A binder for the UPF0311 protein BGO63_01120, from Pseudomonadota, faces a site built of strands and loops, where charged side chains, small hydrophobic patches and exposed backbone lie close together. Covering such a surface strips water from its polar groups, and that cost has to be repaid by the contacts the binder offers in return. The designs compared here are variants of a helical minibinder of 94 residues. All structures and binding outcomes described are outputs of a model, and none has been measured.

Target sequence: MELEYVFGYRASVLDVYRVGGPFGQRRVARCGAGTVSGPQLNGEVLEGAHDWILDGPDGWGRIDVRAHFRTHDGCVIYAQYLGVIEYNEKYQAATRDGGETAFEDIYFRSTPRFETDDPRYAWMTQSVFVGRGRILPGFTVHWEIYRVT

Starting binder: SREEELLAELRKARSPEELEAAAVAYLRRLLRERLELIRRGASTEETYAIEDEAVRSYRLVAKQAGKVGLSPEEIRNRFNRYMARALDEVIENQ

Here is the predicted structure of the unmutated complex.
């Protein structure tokens, strides 16, 4: 199996709602509009993406994201992904100081799935994808999305 | 350079509102340029460069934020909203 880079996206965290609870520390992050760019997809992240994060006592978060893209040529794409994020010292420094990480600095991985009714983008419903994430200045999350070939 | 122009506008700001206006105007300009690159089929590297420039302007804005009374935490939260506003304005005017 090989990984083929297909696109990346960037979106900023606007708010974090702390829920807590008996199953771990639940948080809900609300994200604003962002950008989508890549060899196979260009457009915008639509406002209103949310991440239903469950933080464990082990120093890891478990993400559960719903997001939507609009392509530069007018297609709306639904995205859903689960993943994990390592809250190591590099992550904490970046979020504390408005800094950034390299992709190698934290284990931040996802398994996105996509849905659309546009035949130009049907390939997004017909493959398995994985993502890797990093933090950019200002609490911008940057995902790179790869297709498993 | 665009970065020098941003710094000049940011240095003129005397309030959080003026800082926001300068930041949003700069981000909107970059994001319009990005849209034009996409429309003409420019490479991913070219659109990435614009997106990187937009996001990294955070550091310049944050550096000036203290002069208008914003803490590092406050500007971090506000910058995300500047980016979102600029994107919405570009999308709305397509």
């Amino acid at each position: 199996m090989e990984l083929e880079y297909v696109f990346g996206y960037r979106a900023s965290v606007l708010d974090v709602y702390r829920v807590g609870g008996p199953f771990g520390q639940r948080r809900v992050a609300r994200c604003g509009a962002g950008t989508v760019s890549g060899p196979q997809l260009n457009g915008e992240v639509l406002e209103g993406a949310h991440d239903w994060i469950l933080d464990g006592p082990d120093g890891w978060g478990r993400i559960d994201v719903r997001a939507h893209f609009r392509t530069h040529d007018g297609c709306v794409i639904y995205a859903q992904y689960l993943g994990v994020i390592e809250y190591n010292e590099k992550y904490q420094a970046a979020t504390r100081d408005g800094g950034e990480t390299a992709f190698e600095d934290i284990y931040f991985r996802s398994t996105p799935r996509f849905e659309t009714d546009d035949p130009r983008y049907a390939w997004m419903t017909q493959s398995v994808f994985v993502g890797r994430g990093r933090i950019l200045p200002g609490f911008t999350v940057h995902w790179e999305i790869y297709r498993v070939t | 350079s665009r970065e020098e122009e941003l710094l000049a506008e940011l240095r003129k700001a005397r309030s959080p509102e003026e800082l926001e206006a300068a930041a949003v105007a700069y981000l909107r300009r970059l994001l319009r340029e990005r849209l034009e690159l996409i429309r003409r089929g420019a490479s991913t590297e070219e659109t990435y460069a614009i997106e990187d420039e937009a996001v990294r302007s955070y550091r310049l804005v944050a550096k000036q934020a203290g002069k208008v009374g914003l803490s590092p935490e406050e500007i971090r939260n506000r910058f995300n909203r500047y980016m979102a506003r600029a994107l919405d304005e570009v999308i709305e005017n397509q």

In the starting design, helix 2 of the binder lies near target T35, V36 and N42. Helix 3 runs from target Y5 and R10 toward L136 and P137, and helix 4 covers target S12 to D15, A33 and G34. Each trial edits the best binder so far, called the parent, and is judged against it.

Trial 1 makes the edit R34E in helix 2, and predicted affinity is far lower. In the parent, binder R34 rests against target T35 and hydrogen bonds to the backbone of V36 and G43. Arginine can donate hydrogen bonds to backbone carbonyls, whereas glutamate is shorter and, when charged, only accepts them. That mismatch is a likely cause, although the variant cannot be placed reliably on the target, so its contacts are unknown. The parent is kept.

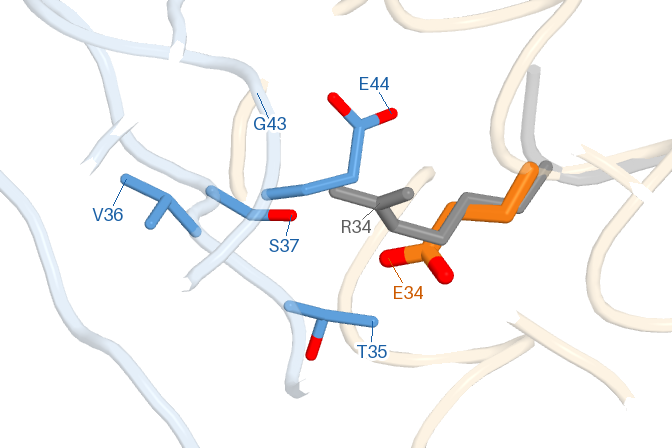
Binder edit R34E, laid onto the parent's pose near target T35, V36 and G43, with the old side chain gray, the new one orange and target residues blue. The close-ups each come from a single predicted structure, whose polar contacts are dashed; the text counts only contacts that most of the models share.

Trial 2 combines T44K and Y48L in helix 3, and the design ranks far worse. Binder T44 originally touches target G38, while binder Y48 both lies against target Y5 and hydrogen bonds to it. Leucine cannot make that bond, and lysine brings length and charge to a spot held by a small residue. Either could be responsible, and again there is no trustworthy model of the complex. Both edits are dropped.

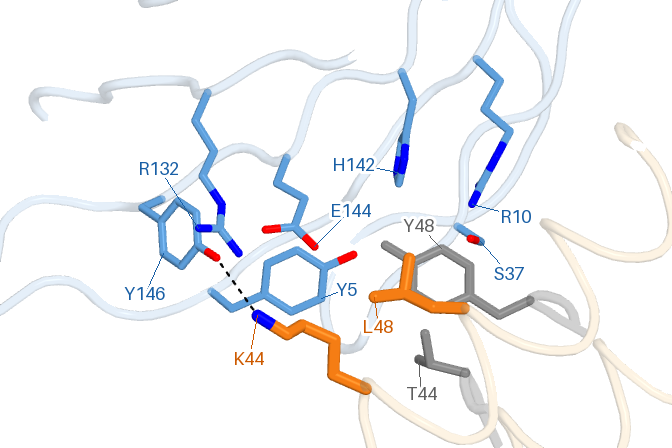
Binder edits Y48L and T44K, with target residues including Y5, R10, S37 and H142.

In trial 3, N80D in helix 4 is predicted to be damaging. Binder N80 sits against target S12 and V13 and hydrogen bonds to the backbone of V13 and G138. The aspartate loses these bonds and settles by target L14 and G32, close to the like charge of E47. The two side chains are almost the same shape, so the penalty probably comes from exchanging a hydrogen bond donor for a negative charge. The starting design remains the parent.

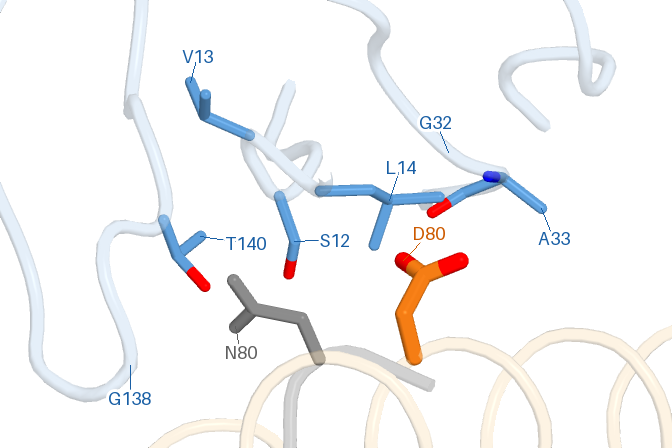
Binder edit N80D among target S12, V13, L14, G32 and G138.

Trial 4 introduces N77R, also in helix 4, and the modelled interaction gets stronger. The asparagine has no consistent partner, but the longer arginine forms a salt bridge with target D15. Binder R81 gives up its own bridge to D15, while in helix 3 binder D52 gains one to target R134 and binder Y48 reaches target H142 and E144. The benefit may therefore reflect a broader adjustment as well as the new charge pair. N77R is carried forward.

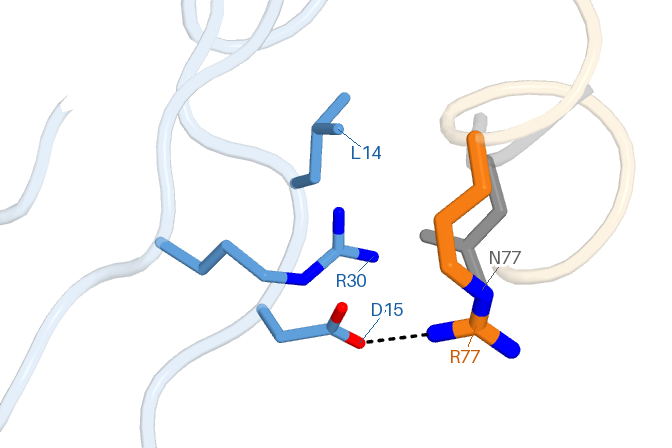
Binder edit N77R beside target L14, D15 and R30, with the old binder laid onto the new pose.

With Y58Q in helix 3, trial 5 ranks worse. The ring of binder Y58 lies against target P137 and G138, whereas glutamine only grazes G138. Binder V55 also loses its contact with target L136. Proline and glycine offer a surface that suits a broad aromatic ring, and a flexible polar side chain probably covers it less well. The parent keeps its tyrosine.

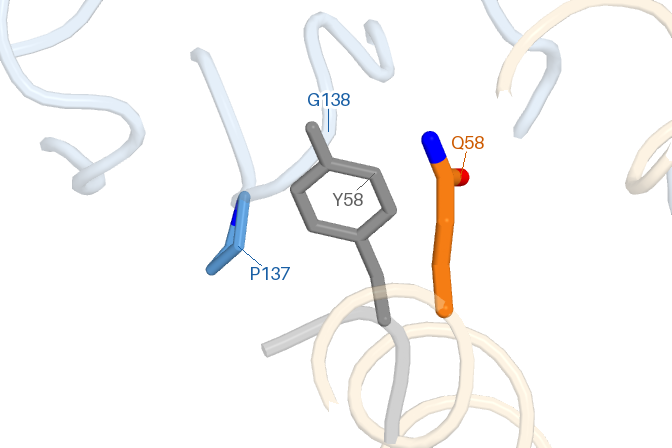
Binder edit Y58Q next to target P137 and G138.

Trial 6 pairs T44I with R56N in helix 3, and predicted affinity is about unchanged. Isoleucine turns a glancing contact with target G38 into a firmer one. Asparagine gives up the salt bridge from binder R56 to target E100 and most of the contact with P137, but it also removes a positive charge from beside target R134. Gains and losses may cancel, or neither position may matter much. Neither edit is kept.

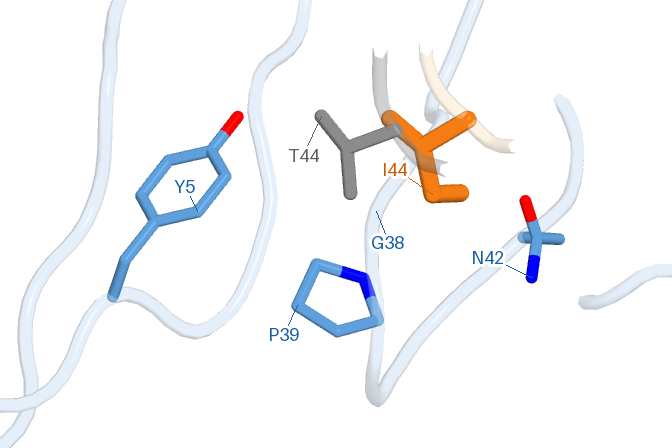
Binder edit T44I with target Y5, G38, P39 and N42.

Trial 7 makes N80G and A84S together in helix 4, and predicted affinity is much higher. In this parent, binder N80 contacts target S12, L14 and G32, with hydrogen bonds to S12 and the backbone of A33. Glycine leaves only a light touch on target S12 and L14. One helical turn along, binder S84 now bonds to the backbone of target A33, a residue the alanine scarcely reaches. Removing a side chain may let the helix sit more comfortably while serine takes over the backbone bond, but the trial does not separate the two effects. Both edits enter the parent.

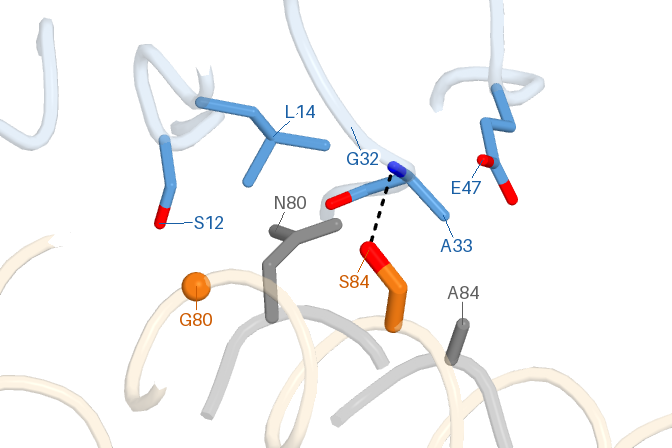
Binder edits N80G and A84S facing target S12, L14, G32 and A33.

In trial 8, I38V in helix 2 is predicted to be tolerated. Binder I38 touches target N42 and H72, and valine, shorter by one carbon, retains only H72. The contact with N42 thus appears to contribute little. With no clear gain, the parent stays as it is.

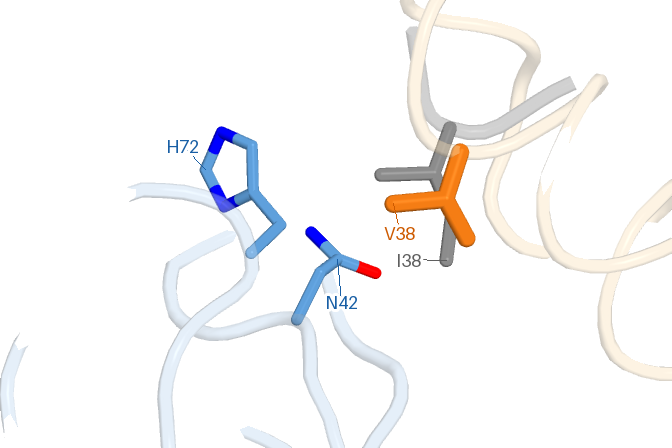
Binder edit I38V beside target N42 and H72.

Trial 9 joins Y58T in helix 3 to S84A in helix 4, and the modelled interaction gets far weaker. Threonine still meets target P137 and G138 but lacks the tyrosine's reach to G98. Alanine has no hydroxyl, so the hydrogen bond to the backbone of target A33 disappears. The result fits a role for both the ring and the serine, as trials 5 and 7 suggest, without showing how the loss divides between them. Both edits are discarded.

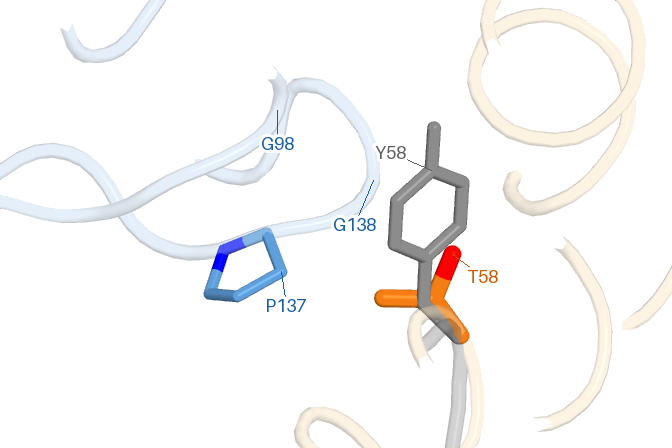
Binder edit Y58T near target G98, P137 and G138.

Trial 10 places I91R near the end of helix 4, and the design ranks better. Binder I91 presents a hydrocarbon side chain to target E44, whereas arginine forms a salt bridge with it, despite coming close to the positive target R70. Elsewhere, binder R76 and R77 gain contacts with target L14, and binder R59 with target P137. The new charge pair could help, but so could these more distant shifts. I91R is carried forward.

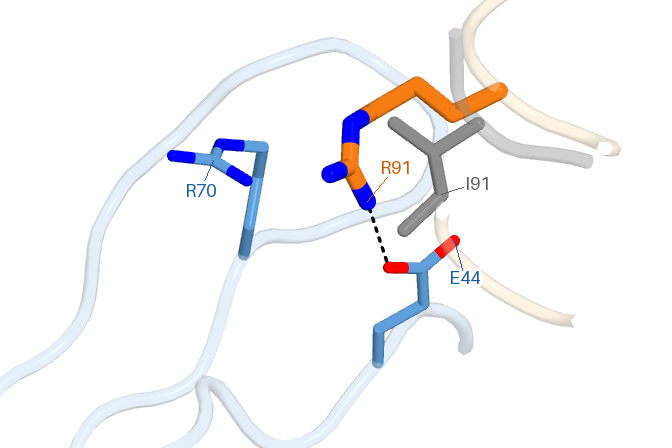
Binder edit I91R with target E44 and R70.

After T47I in helix 3, trial 11 ranks about level with the parent. Binder T47 only brushes target S37, and isoleucine does no more than brush S37 and N42, though neighbouring binder Y48 gains contact with target Y5. The position seems too peripheral for the choice between a hydroxyl and extra hydrocarbon to matter. The edit is not retained.

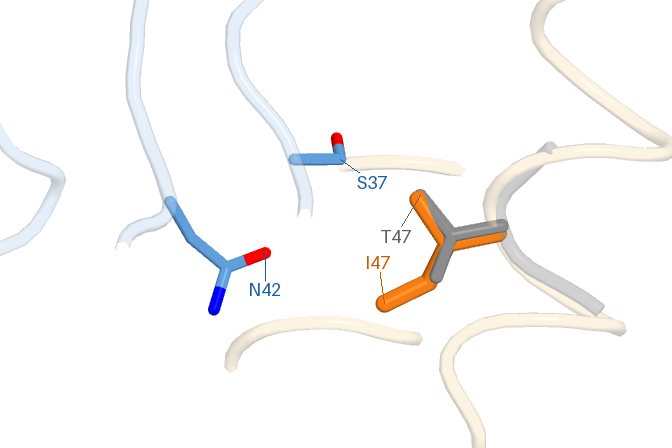
Binder edit T47I near target S37 and N42.

Trial 12 combines Y48E in helix 3 with D88R in helix 4, and the pair is predicted to be advantageous. Binder Y48 hydrogen bonds to target Y5 and to the backbone of G8 and S37. Glutamate gives up the backbone bonds, keeps the bond to Y5 and adds a salt bridge with target R10, which already pairs with binder E51 and D52. Binder D52 also regains its bridge to target R134. Unlike the leucine of trial 2, glutamate offers a polar partner to this patch, which may explain the contrast. Binder position 88 has no consistent contact before or after, but its charge reversal could act at a distance, so neither edit takes sole credit. Both pass into the parent.

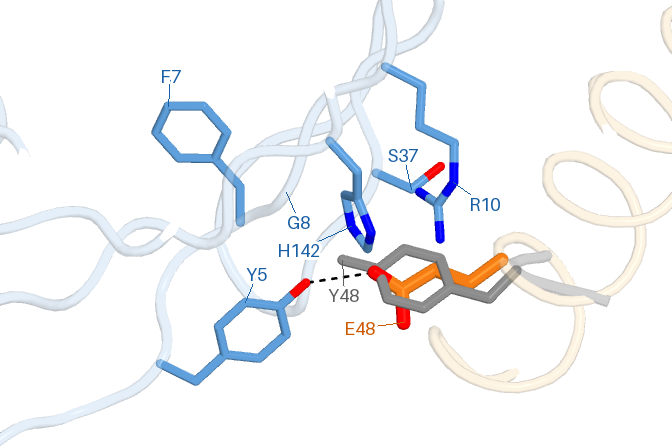
Binder edit Y48E among target Y5, G8, R10 and S37.

Trial 13 returns to helix 2 with I38H, and the modelled interaction holds steady. Histidine lies against target N42 and H72 just as isoleucine does. This spot evidently accommodates a polar ring as well as a branched hydrocarbon, which suggests loose chemical requirements. The parent keeps I38.

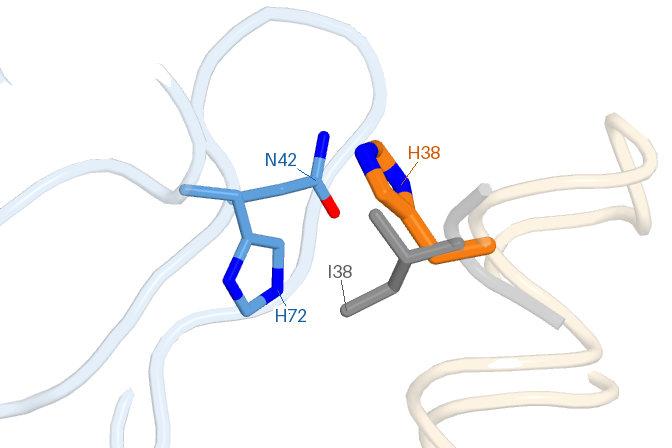
Binder edit I38H next to target N42 and H72.

Trial 14 makes I38L in helix 2 and R81Y in helix 4, and predicted affinity stays much the same. Leucine holds on to target N42 and loses H72. Tyrosine preserves the contact of binder R81 with target L14, forfeits the salt bridge to D15, and replaces an approach between like charges with a hydrogen bond to target R30. With opposite target charges so close together, losing an attraction may be offset by losing a repulsion. Neither edit is adopted.

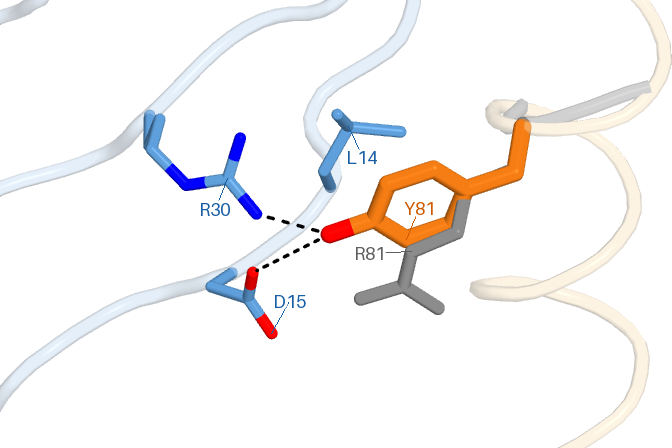
Binder edit R81Y beside target L14, D15 and R30.

In trial 15, the charge reversal R91D in helix 4 is predicted to be tolerated. In the current parent, binder R91 no longer bridges to target E44 and merely lies near the positive R70. Aspartate lies near the negative target E44 instead, so neither residue has a favorable partner. This cautions against treating the salt bridge of trial 10 as a lasting anchor. The parent retains R91.

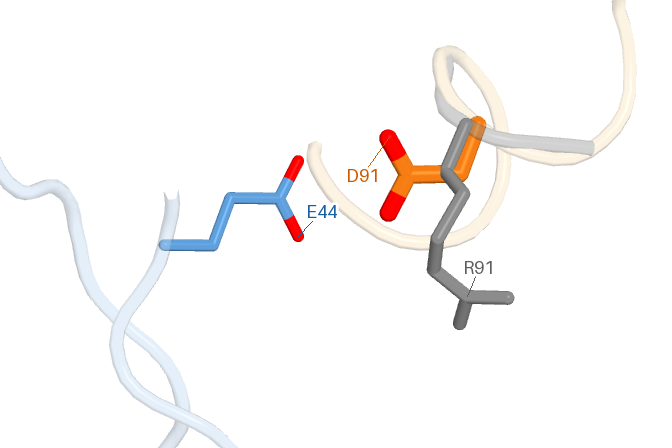
Binder edit R91D near target E44.

Trial 16 shortens a helix 3 side chain with E48D, and the design ranks about the same. Aspartate keeps the salt bridge to target R10 but loses the glutamate's close packing against it and the hydrogen bond to Y5. Meanwhile, binder E51 recovers a hydrogen bond to target T35. For an acidic residue here, charge appears to matter more than exact reach. The parent is unchanged.

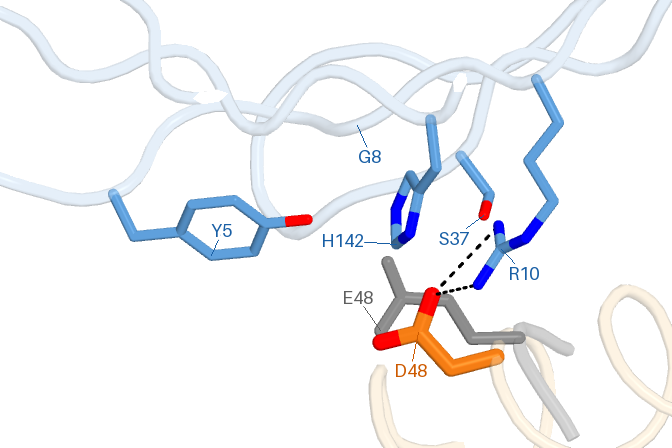
Binder edit E48D with target Y5, G8, R10 and S37.

The best design overall is that of trial 12, which ranks far better than the start and has a confidently predicted interface. It carries Y48E, N77R, N80G, A84S, D88R and I91R.

Final binder: SREEELLAELRKARSPEELEAAAVAYLRRLLRERLELIRRGASTEETEAIEDEAVRSYRLVAKQAGKVGLSPEEIRRRFGRYMSRALREVRENQ

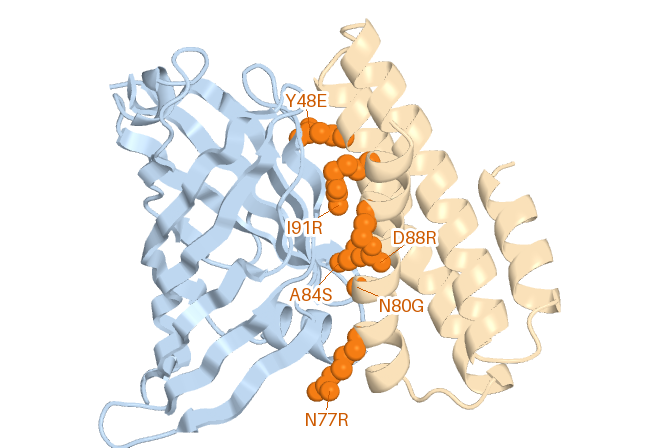
The whole final complex, with the target pale blue, the binder pale orange and the side chains that differ from the start as orange spheres.

Against this target, the predictions favor a binder that satisfies exposed backbone and matches local charge. In helix 2, that means arginine at binder position 34, bonding to the backbone of target V36 and G43. In helix 3, it means acidic residues at binder positions 48, 51 and 52 around target R10, though 51 and 52 are supported only by their contacts, and tyrosine at binder position 58 over target P137 and G138. In helix 4, the favored arrangement is binder G80 together with S84, whose hydroxyl reaches the backbone of target A33, and arginine at binder position 77 near target L14 and D15. In the final model that arginine rests on L14, while binder R81 supplies the bridge to D15.

The predictions are more permissive at binder positions 38 and 47, and in the final background position 91 accepts either charge. They argue against an acidic residue at binder position 34 or 80, against trading the ring at 58 for a smaller polar side chain, particularly along with loss of the serine at 84, and against combining lysine at 44 with leucine at 48.